# Minibinder design against a hookworm receptor L-domain protein

The target was a Receptor L-domain domain-containing protein from Ancylostomatidae, possibly a single domain of it: MRLLLAYAYISLSYTMRFCEILQEKHLNTFGNCTHLVLNPFQETMNDPRLYDAIKKVERMYVFHLNNTNLTRISEAPKVTLPKDAEIFIVNNRRLKTLPNFEIENGKRLRLFIQDNPRLNTTQLLQECKRKRCPPRIVNSIQMPFCKL

The starting design was an 80-residue minibinder: MTEQEFSRTVTDFAMQRHRNQQDIEEGDYTKEELEEKIENMEKMVEFIEKQDFDDERADRLVANLKEVIKIAKEVQKELQ

The predicted pose of the binder on its target:
Amino acid sequence: MRLLLAYAYISLSYTMRFCEILQEKHLNTFGNCTHLVLNPFQETMNDPRLYDAIKKVERMYVFHLNNTNLTRISEAPKVTLPKDAEIFIVNNRRLKTLPNFEIENGKRLRLFIQDNPRLNTTQLLQECKRKRCPPRIVNSIQMPFCKL
Amino acid sequence: MTEQEFSRTVTDFAMQRHRNQQDIEEGDYTKEELEEKIENMEKMVEFIEKQDFDDERADRLVANLKEVIKIAKEVQKELQ
Repeated sequence: MRLLLAYAYISLSYTMRFCEILQEKHLNTFGNCTHLVLNPFQETMNDPRLYDAIKKVERMYVFHLNNTNLTRISEAPKVTLPKDAEIFIVNNRRLKTLPNFEIENGKRLRLFIQDNPRLNTTQLLQECKRKRCPPRIVNSIQMPFCKL
Repeated sequence: MTEQEFSRTVTDFAMQRHRNQQDIEEGDYTKEELEEKIENMEKMVEFIEKQDFDDERADRLVANLKEVIKIAKEVQKELQ
């Protein structure tokens, strides 16, 4: 009985949240998303609700993070990119790190990661190498920032 | 237009250029679609070059657009 109550409590503290954030107003509804579709909408650059929505994301089907002042994307220890995931991360002036991405299929992705002046992409490039991403995918990832 | 609106436009055009480039590299287009992609990218170059912003991202985008247009036109020529 005691173990079942502890198990039930653990289950209640983890909540799977499937979010489709397609418009700015959806940020009023969705927070702490774990499974995410995030489409581009240009009005979210400085919206504090944006990080609240994405900070626990574990799985990204569509993820467009453009023109933000965020420093981080997700606090989850791993973020899975399923087959056919579309991940665009463009012009985020303060973004320093990517999540620890796990690619399910290195040949079936759309990645575009550019114009993030502080961003280190080393882990993603290594994951692409492990998953045998073709050159067209690797070339879509900006080179890691190298401190002199 | 504002500097912020221009920056968002540059980001949007960069994403469209990327999608077009992938479609062209993978052969994923009809003849009509390829013509439309070329025309749209040429309009993006024209729009950006008419703006009076000193923007390194915009400069890189224009260079990248021109390269993809060049490749697309070479492919288009082979279809004829």

The site lay across the target's strands, where Phe88, Val90 and Phe112 offered a hydrophobic surface next to the charged Glu86 and Arg110. Target loops added Asn67, Asn91 and Asp115, and a target helix supplied Arg136. Helix 1 of the binder ran across this surface, while helix 3 met the loops at target Asn91 and Asp115.

All structures and binding outcomes described here came from computation, and none was measured. Each mutant of the binder was made from the running best and compared with it, beginning with the starting design.

## 1. R60L

R60L ranked lower than the running best. Binder Arg60, on helix 3, had formed a salt bridge with target Asp115, and with leucine there the model found no reliable binding pose. Losing the charge pair was the likely cause, since leucine offers nothing to a carboxylate.

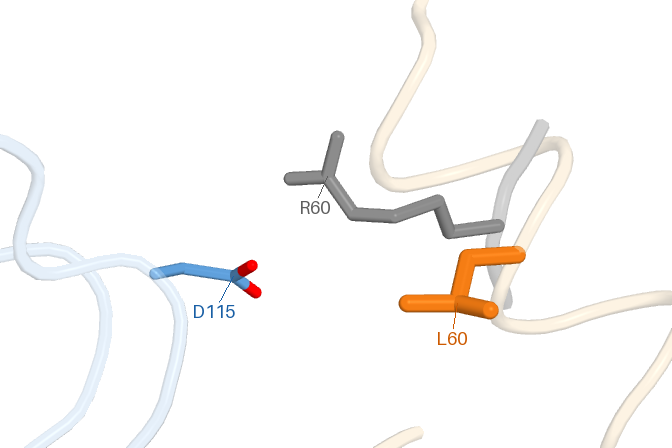
R60L beside target Asp115, with the old side chain in gray, the new one in orange and the target in blue. Dashes in these pictures mark polar contacts in a single prediction; a bond that most other predictions lack is treated as absent in the text.

## 2. R8P

R8P came out behind in the prediction. Binder Arg8, early in helix 1, had rested against target Gln42, but the mutant could not be placed with confidence. Proline lacks the backbone NH that a helix uses for hydrogen bonding, so distortion of the helix may have mattered more than the lost contact.

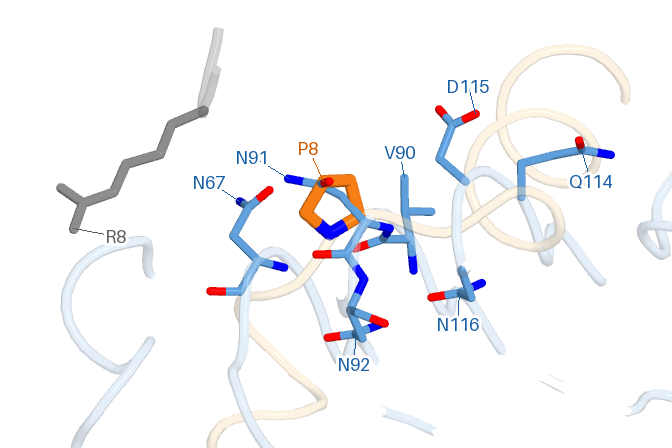
R8P laid onto the earlier design's pose, with target residues including Asn67, Val90 and Asn91.

## 3. E25D

E25D scored about level with the running best and was not kept. Binder Glu25, on helix 1, had only grazed target Arg136, and the shorter aspartate made no lasting contact. So marginal an interaction apparently contributed little in this design.

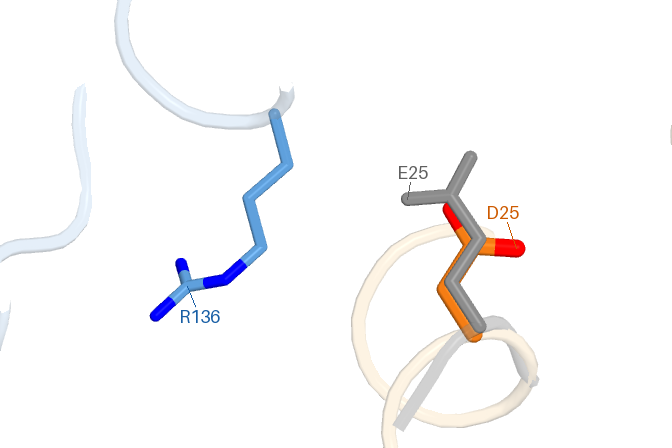
E25D shown with target Arg136.

## 4. A14Y + R57Y

A14Y + R57Y was less likely to bind, by the model. Binder Ala14 on helix 1 had sat against target Phe112, while Arg57 on helix 3 had lain against target Asn91 and formed a salt bridge with Asp115. No dependable pose emerged. Tyrosine could have been too bulky at 14 or a poor substitute for the charge at 57, and the two effects could not be separated.

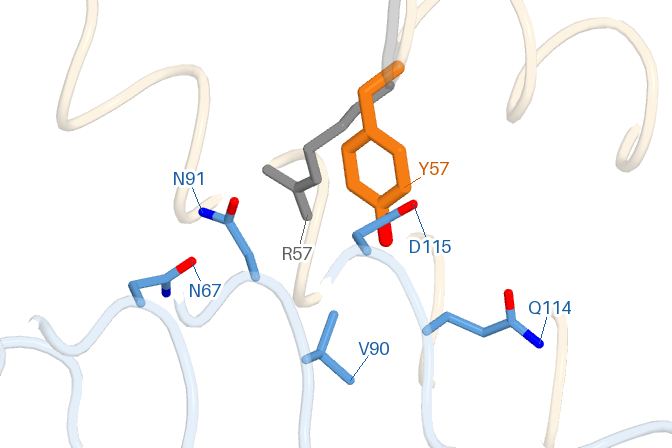
R57Y overlaid on the earlier design's pose, with target residues including Asn91 and Asp115.

## 5. R57H

R57H was expected to reduce affinity. The contacts of binder Arg57 with target Asn91 and Asp115 gave way to an uncertain pose. Histidine is shorter than arginine and mostly uncharged at neutral pH, so this single mutation suggested that the position needed reach, positive charge or both.

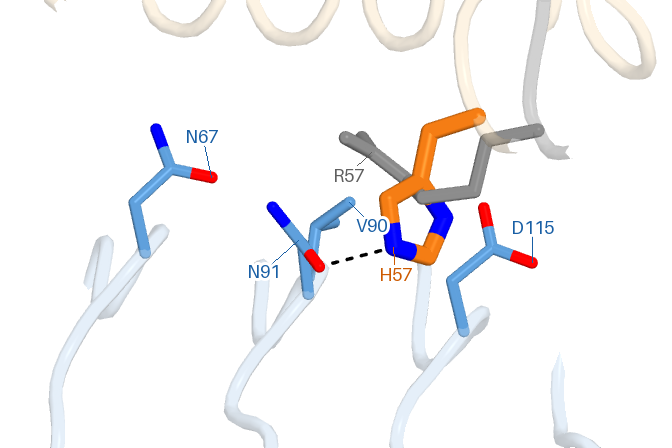
R57H with target Asn67, Val90, Asn91 and Asp115.

## 6. R17M + R60M

R17M + R60M scored below the running best. Binder Arg17 on helix 1 had merely brushed target Phe112, whereas Arg60 had paired with target Asp115. The mutant had no well-defined placement. Methionine is long but neutral, so the loss of charge at 60 was a plausible cause, consistent with R60L, although R17M may have contributed.

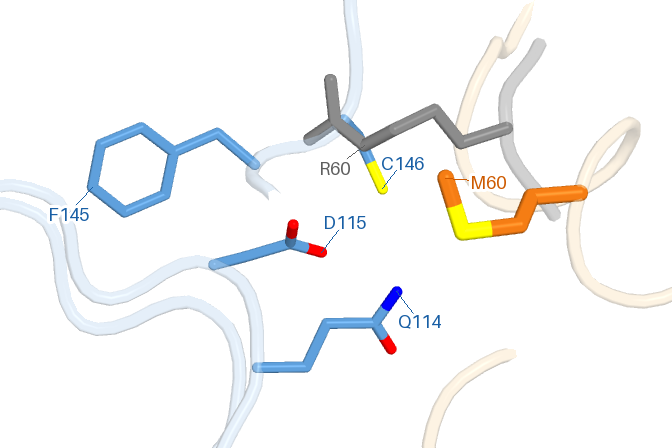
R60M with target Gln114, Asp115, Phe145 and Cys146.

## 7. R17P + R19K

The prediction put R17P + R19K behind. Besides the light contact of binder Arg17 with target Phe112, helix 1 had used Arg19 to form a salt bridge with target Glu86 and to lean on Phe88. The model could not settle on a complex. Lysine preserved the charge, which made a mid-helix proline the stronger suspect, though neither mutation was tried alone.

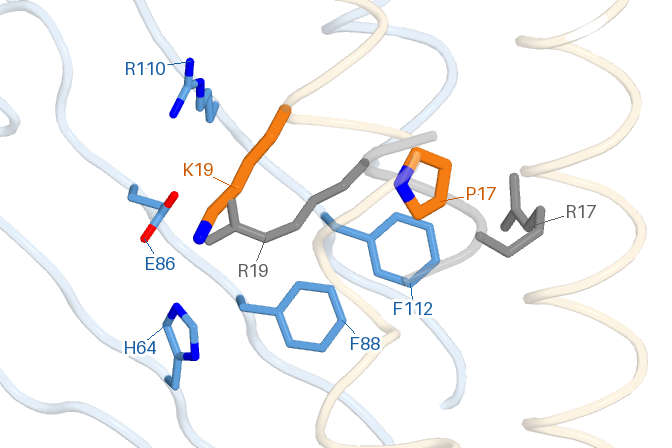
R19K and R17P with target residues including Glu86, Phe88, Arg110 and Phe112.

## 8. H18P + F53I

H18P + F53I ranked lower, leaving the starting design as the running best. Binder His18 on helix 1 had touched target Phe88 and Phe112 and hydrogen-bonded to the backbone of Leu111. Binder Phe53, in a loop, had made no persistent target contact. The mutant's pose was unreliable, perhaps because proline removed the ring and bent the helix, though F53I might also have disturbed the binder's fold.

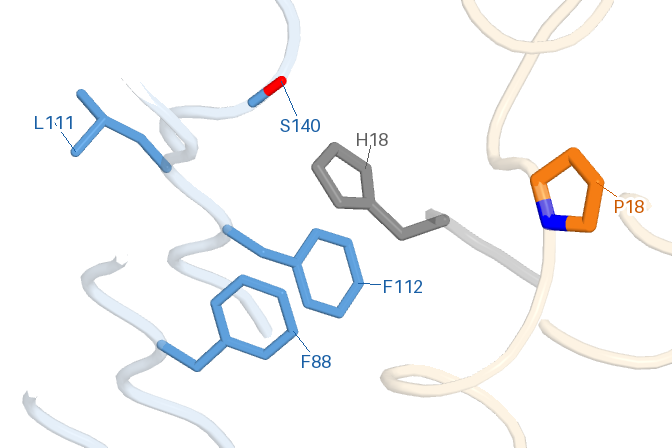
H18P laid onto the earlier design's pose, with target Phe88, Leu111, Phe112 and Ser140.

## 9. H18F + V75T

H18F + V75T came out ahead in the prediction, and both mutations were carried forward in the new running best. Binder Phe18 gave up histidine's hydrogen bond but nestled against target Phe88, Arg110, Leu111, Phe112 and Ser140. Nearby, binder Arg19 gained packing against target Arg110, as did binder Gln22 against target Arg136, while binder Met15 lost touch with target Phe112.

Position 75, on helix 3, made no stable target contact as either valine or threonine. A larger, less polar ring on this aromatic patch was therefore the likelier explanation, but no mutant isolated it.

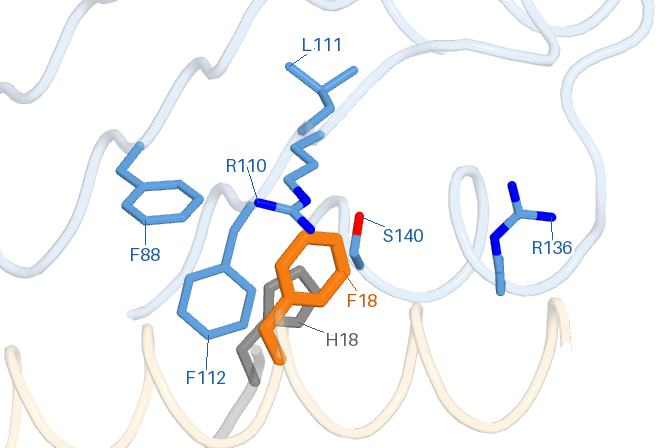
H18F among target Phe88, Arg110, Leu111, Phe112, Arg136 and Ser140.

## 10. F18L + R57Y

F18L + R57Y scored far below the new running best. It removed both the binder ring that lay on target Phe88 and Phe112 and the salt bridge from binder Arg57 to target Asp115, and no credible pose remained. R57H had already shown position 57 to be sensitive, so the drop could not be assigned to leucine alone.

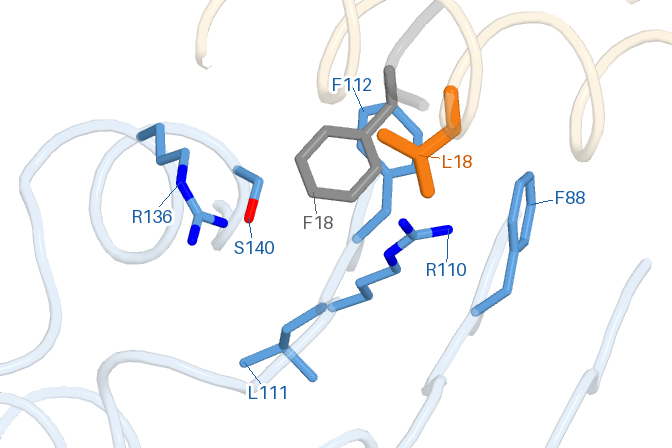
F18L with target residues including Phe88, Leu111 and Phe112.

## 11. R19M

R19M left the ranking about unchanged and was not adopted. Binder Met19 still lay against target Phe88 and Arg110, but the salt bridge to target Glu86 was gone. So was the positive charge that arginine had held close to target Arg110. The lost attraction and the relieved repulsion may have cancelled, or packing by a long, flexible chain may have been what mattered.

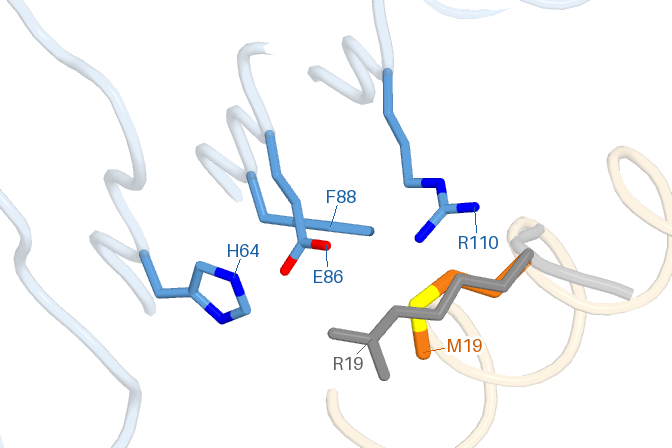
R19M with target His64, Glu86, Phe88 and Arg110.

## 12. R19F

R19F was much less likely to bind, by the model. Where binder Arg19 had engaged target Glu86, Phe88 and Arg110, phenylalanine yielded no trustworthy arrangement. Because neutral methionine had been tolerated, loss of charge was an insufficient explanation. More probably, a broad, rigid ring did not fit where a slender chain could.

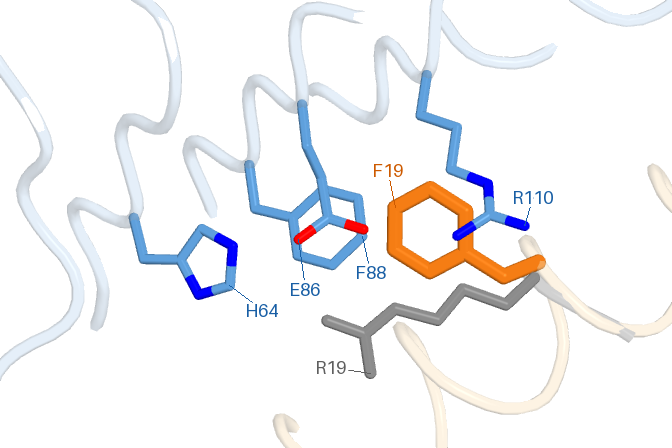
R19F overlaid on the earlier design's pose, with target His64, Glu86, Phe88 and Arg110.

## 13. R8M + F18L

R8M + F18L fell far behind in the prediction. Binder Arg8 had touched target Gln42, and Phe18 had covered the patch around target Phe88 and Phe112. The mutant's placement was uncertain. Both mutants containing F18L had dropped steeply, which suggested that leucine could not replace the flat ring, although each carried another interface mutation.

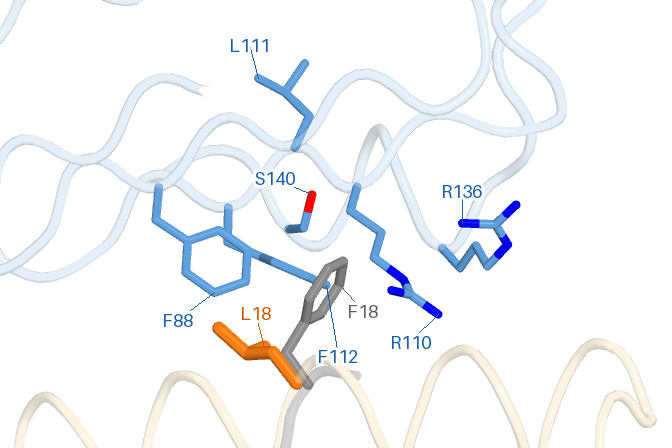
F18L shown with target Phe88, Arg110, Leu111, Phe112, Arg136 and Ser140.

## 14. A14I + F18I

A14I + F18I was expected to reduce affinity sharply. Binder Ala14 and Phe18, a helical turn apart, had both met target Phe112, and the model could not place the mutant reliably. Isoleucine branches close to the backbone, so it may have crowded position 14, covered less surface at 18, or both.

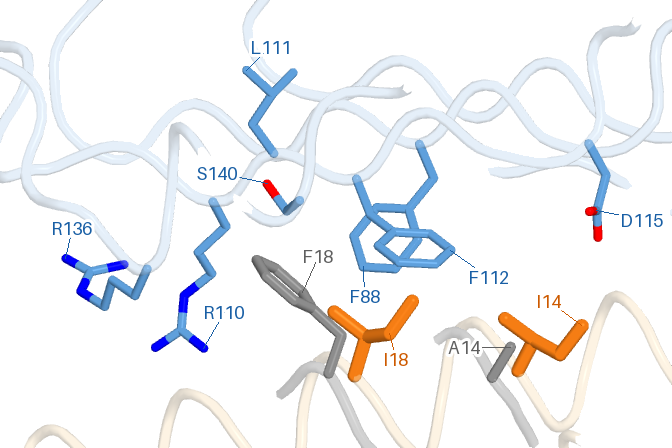
F18I and A14I with target residues including Phe88, Phe112 and Asp115.

## 15. R19F + E26D

R19F + E26D ranked far lower. Binder Arg19 had been paired with target Glu86, and Glu26, further along helix 1, with target Arg136. No convincing complex was predicted. R19F alone had produced a large drop, so the effect of shortening the acid at 26 remained unknown.

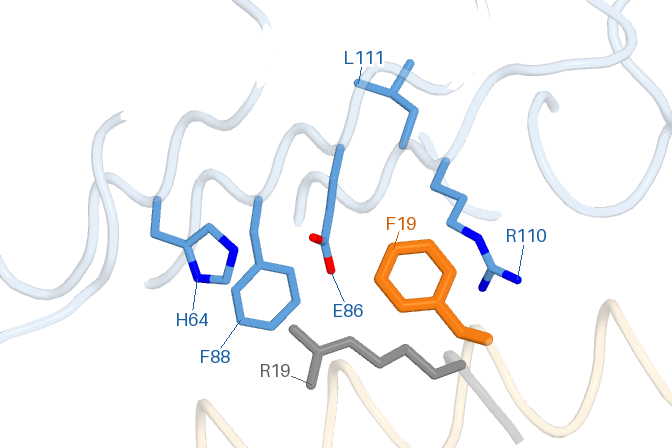
R19F with target His64, Glu86, Phe88, Arg110 and Leu111.

## 16. F18D + D23E

F18D + D23E scored below the running best. Binder Phe18 had occupied the aromatic patch, and Asp23 on helix 1 had formed a salt bridge with target Arg110. The mutant's pose was unresolved. Placing a carboxylate against target Phe88 and Phe112 seemed costlier than lengthening an acid at 23, but the mutations were not separated.

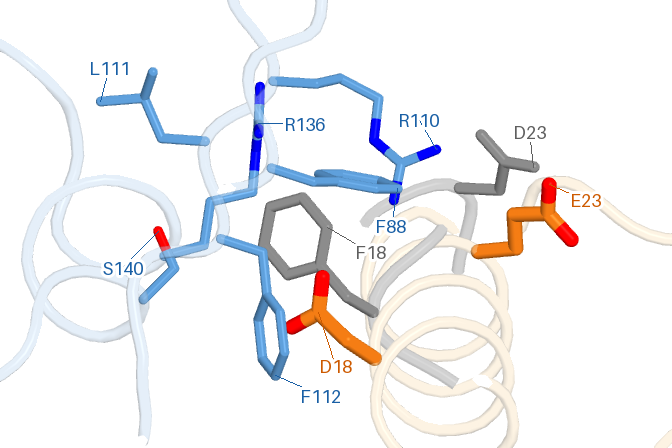
F18D and D23E with target residues including Phe88, Arg110 and Phe112.

## 17. N64E

N64E was expected to enhance affinity greatly and became the running best. Binder Asn64, on helix 3, had made no consistent target contact, and Glu64 only skimmed target Gln114. Binder Arg60, however, now packed against Gln114 and hydrogen-bonded to it.

The glutamate's own contact did not explain so large a gain. Sitting about a turn from Arg60, it may have held that side chain in position through a charge pair within the helix. Glutamate also favors helices more than asparagine does.

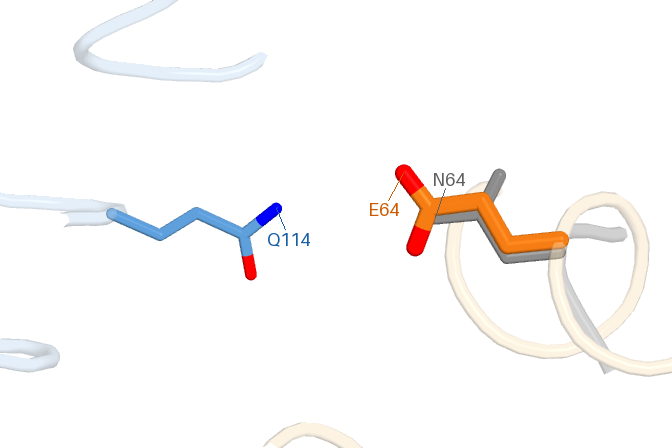
N64E shown with target Gln114.

## The final design

The overall best carried H18F + N64E + V75T and ranked far higher than the starting design, with a confidently predicted interface.

Its sequence was: MTEQEFSRTVTDFAMQRFRNQQDIEEGDYTKEELEEKIENMEKMVEFIEKQDFDDERADRLVAELKEVIKIAKETQKELQ

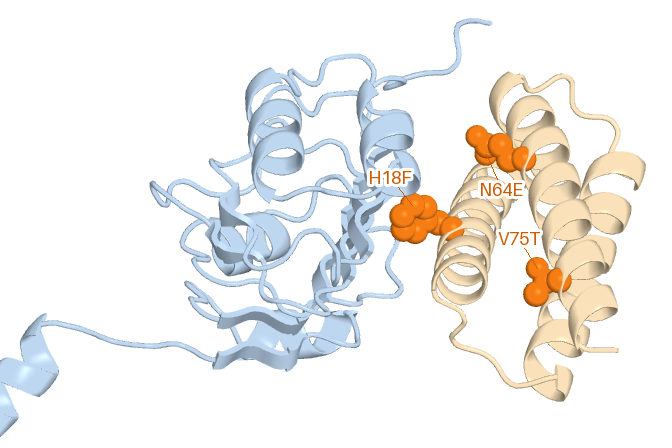
The final complex, with the target in pale blue, the binder in pale orange and the side chains that differ from the start as orange spheres.

## What the predictions favored

On binder helix 1, the predictions favored phenylalanine at 18, against target Phe112 and its neighbors. Aliphatic, acidic and proline replacements all ranked lower, though always alongside another mutation. Position 19 suited a long, flexible side chain, either arginine or methionine. In the final model, binder Thr11 hydrogen-bonded to target Asn67, and binder Ala14 and Met15 met target Phe112 and Phe88, respectively. Salt bridges of less certain value flanked this core: binder Arg8 with target Glu43, binder Asp23 with target Arg110, and binder Glu25 and Glu26 with target Arg136.

On helix 3, the predictions favored arginines at 57 and 60 facing target Asp115, together with glutamate at 64, which probably acted indirectly. The changes to avoid were loss of either arginine and a rigid ring at 19. Proline in helix 1 was also disfavored, as were bulky side chains at 14, the latter on the evidence of double mutants only.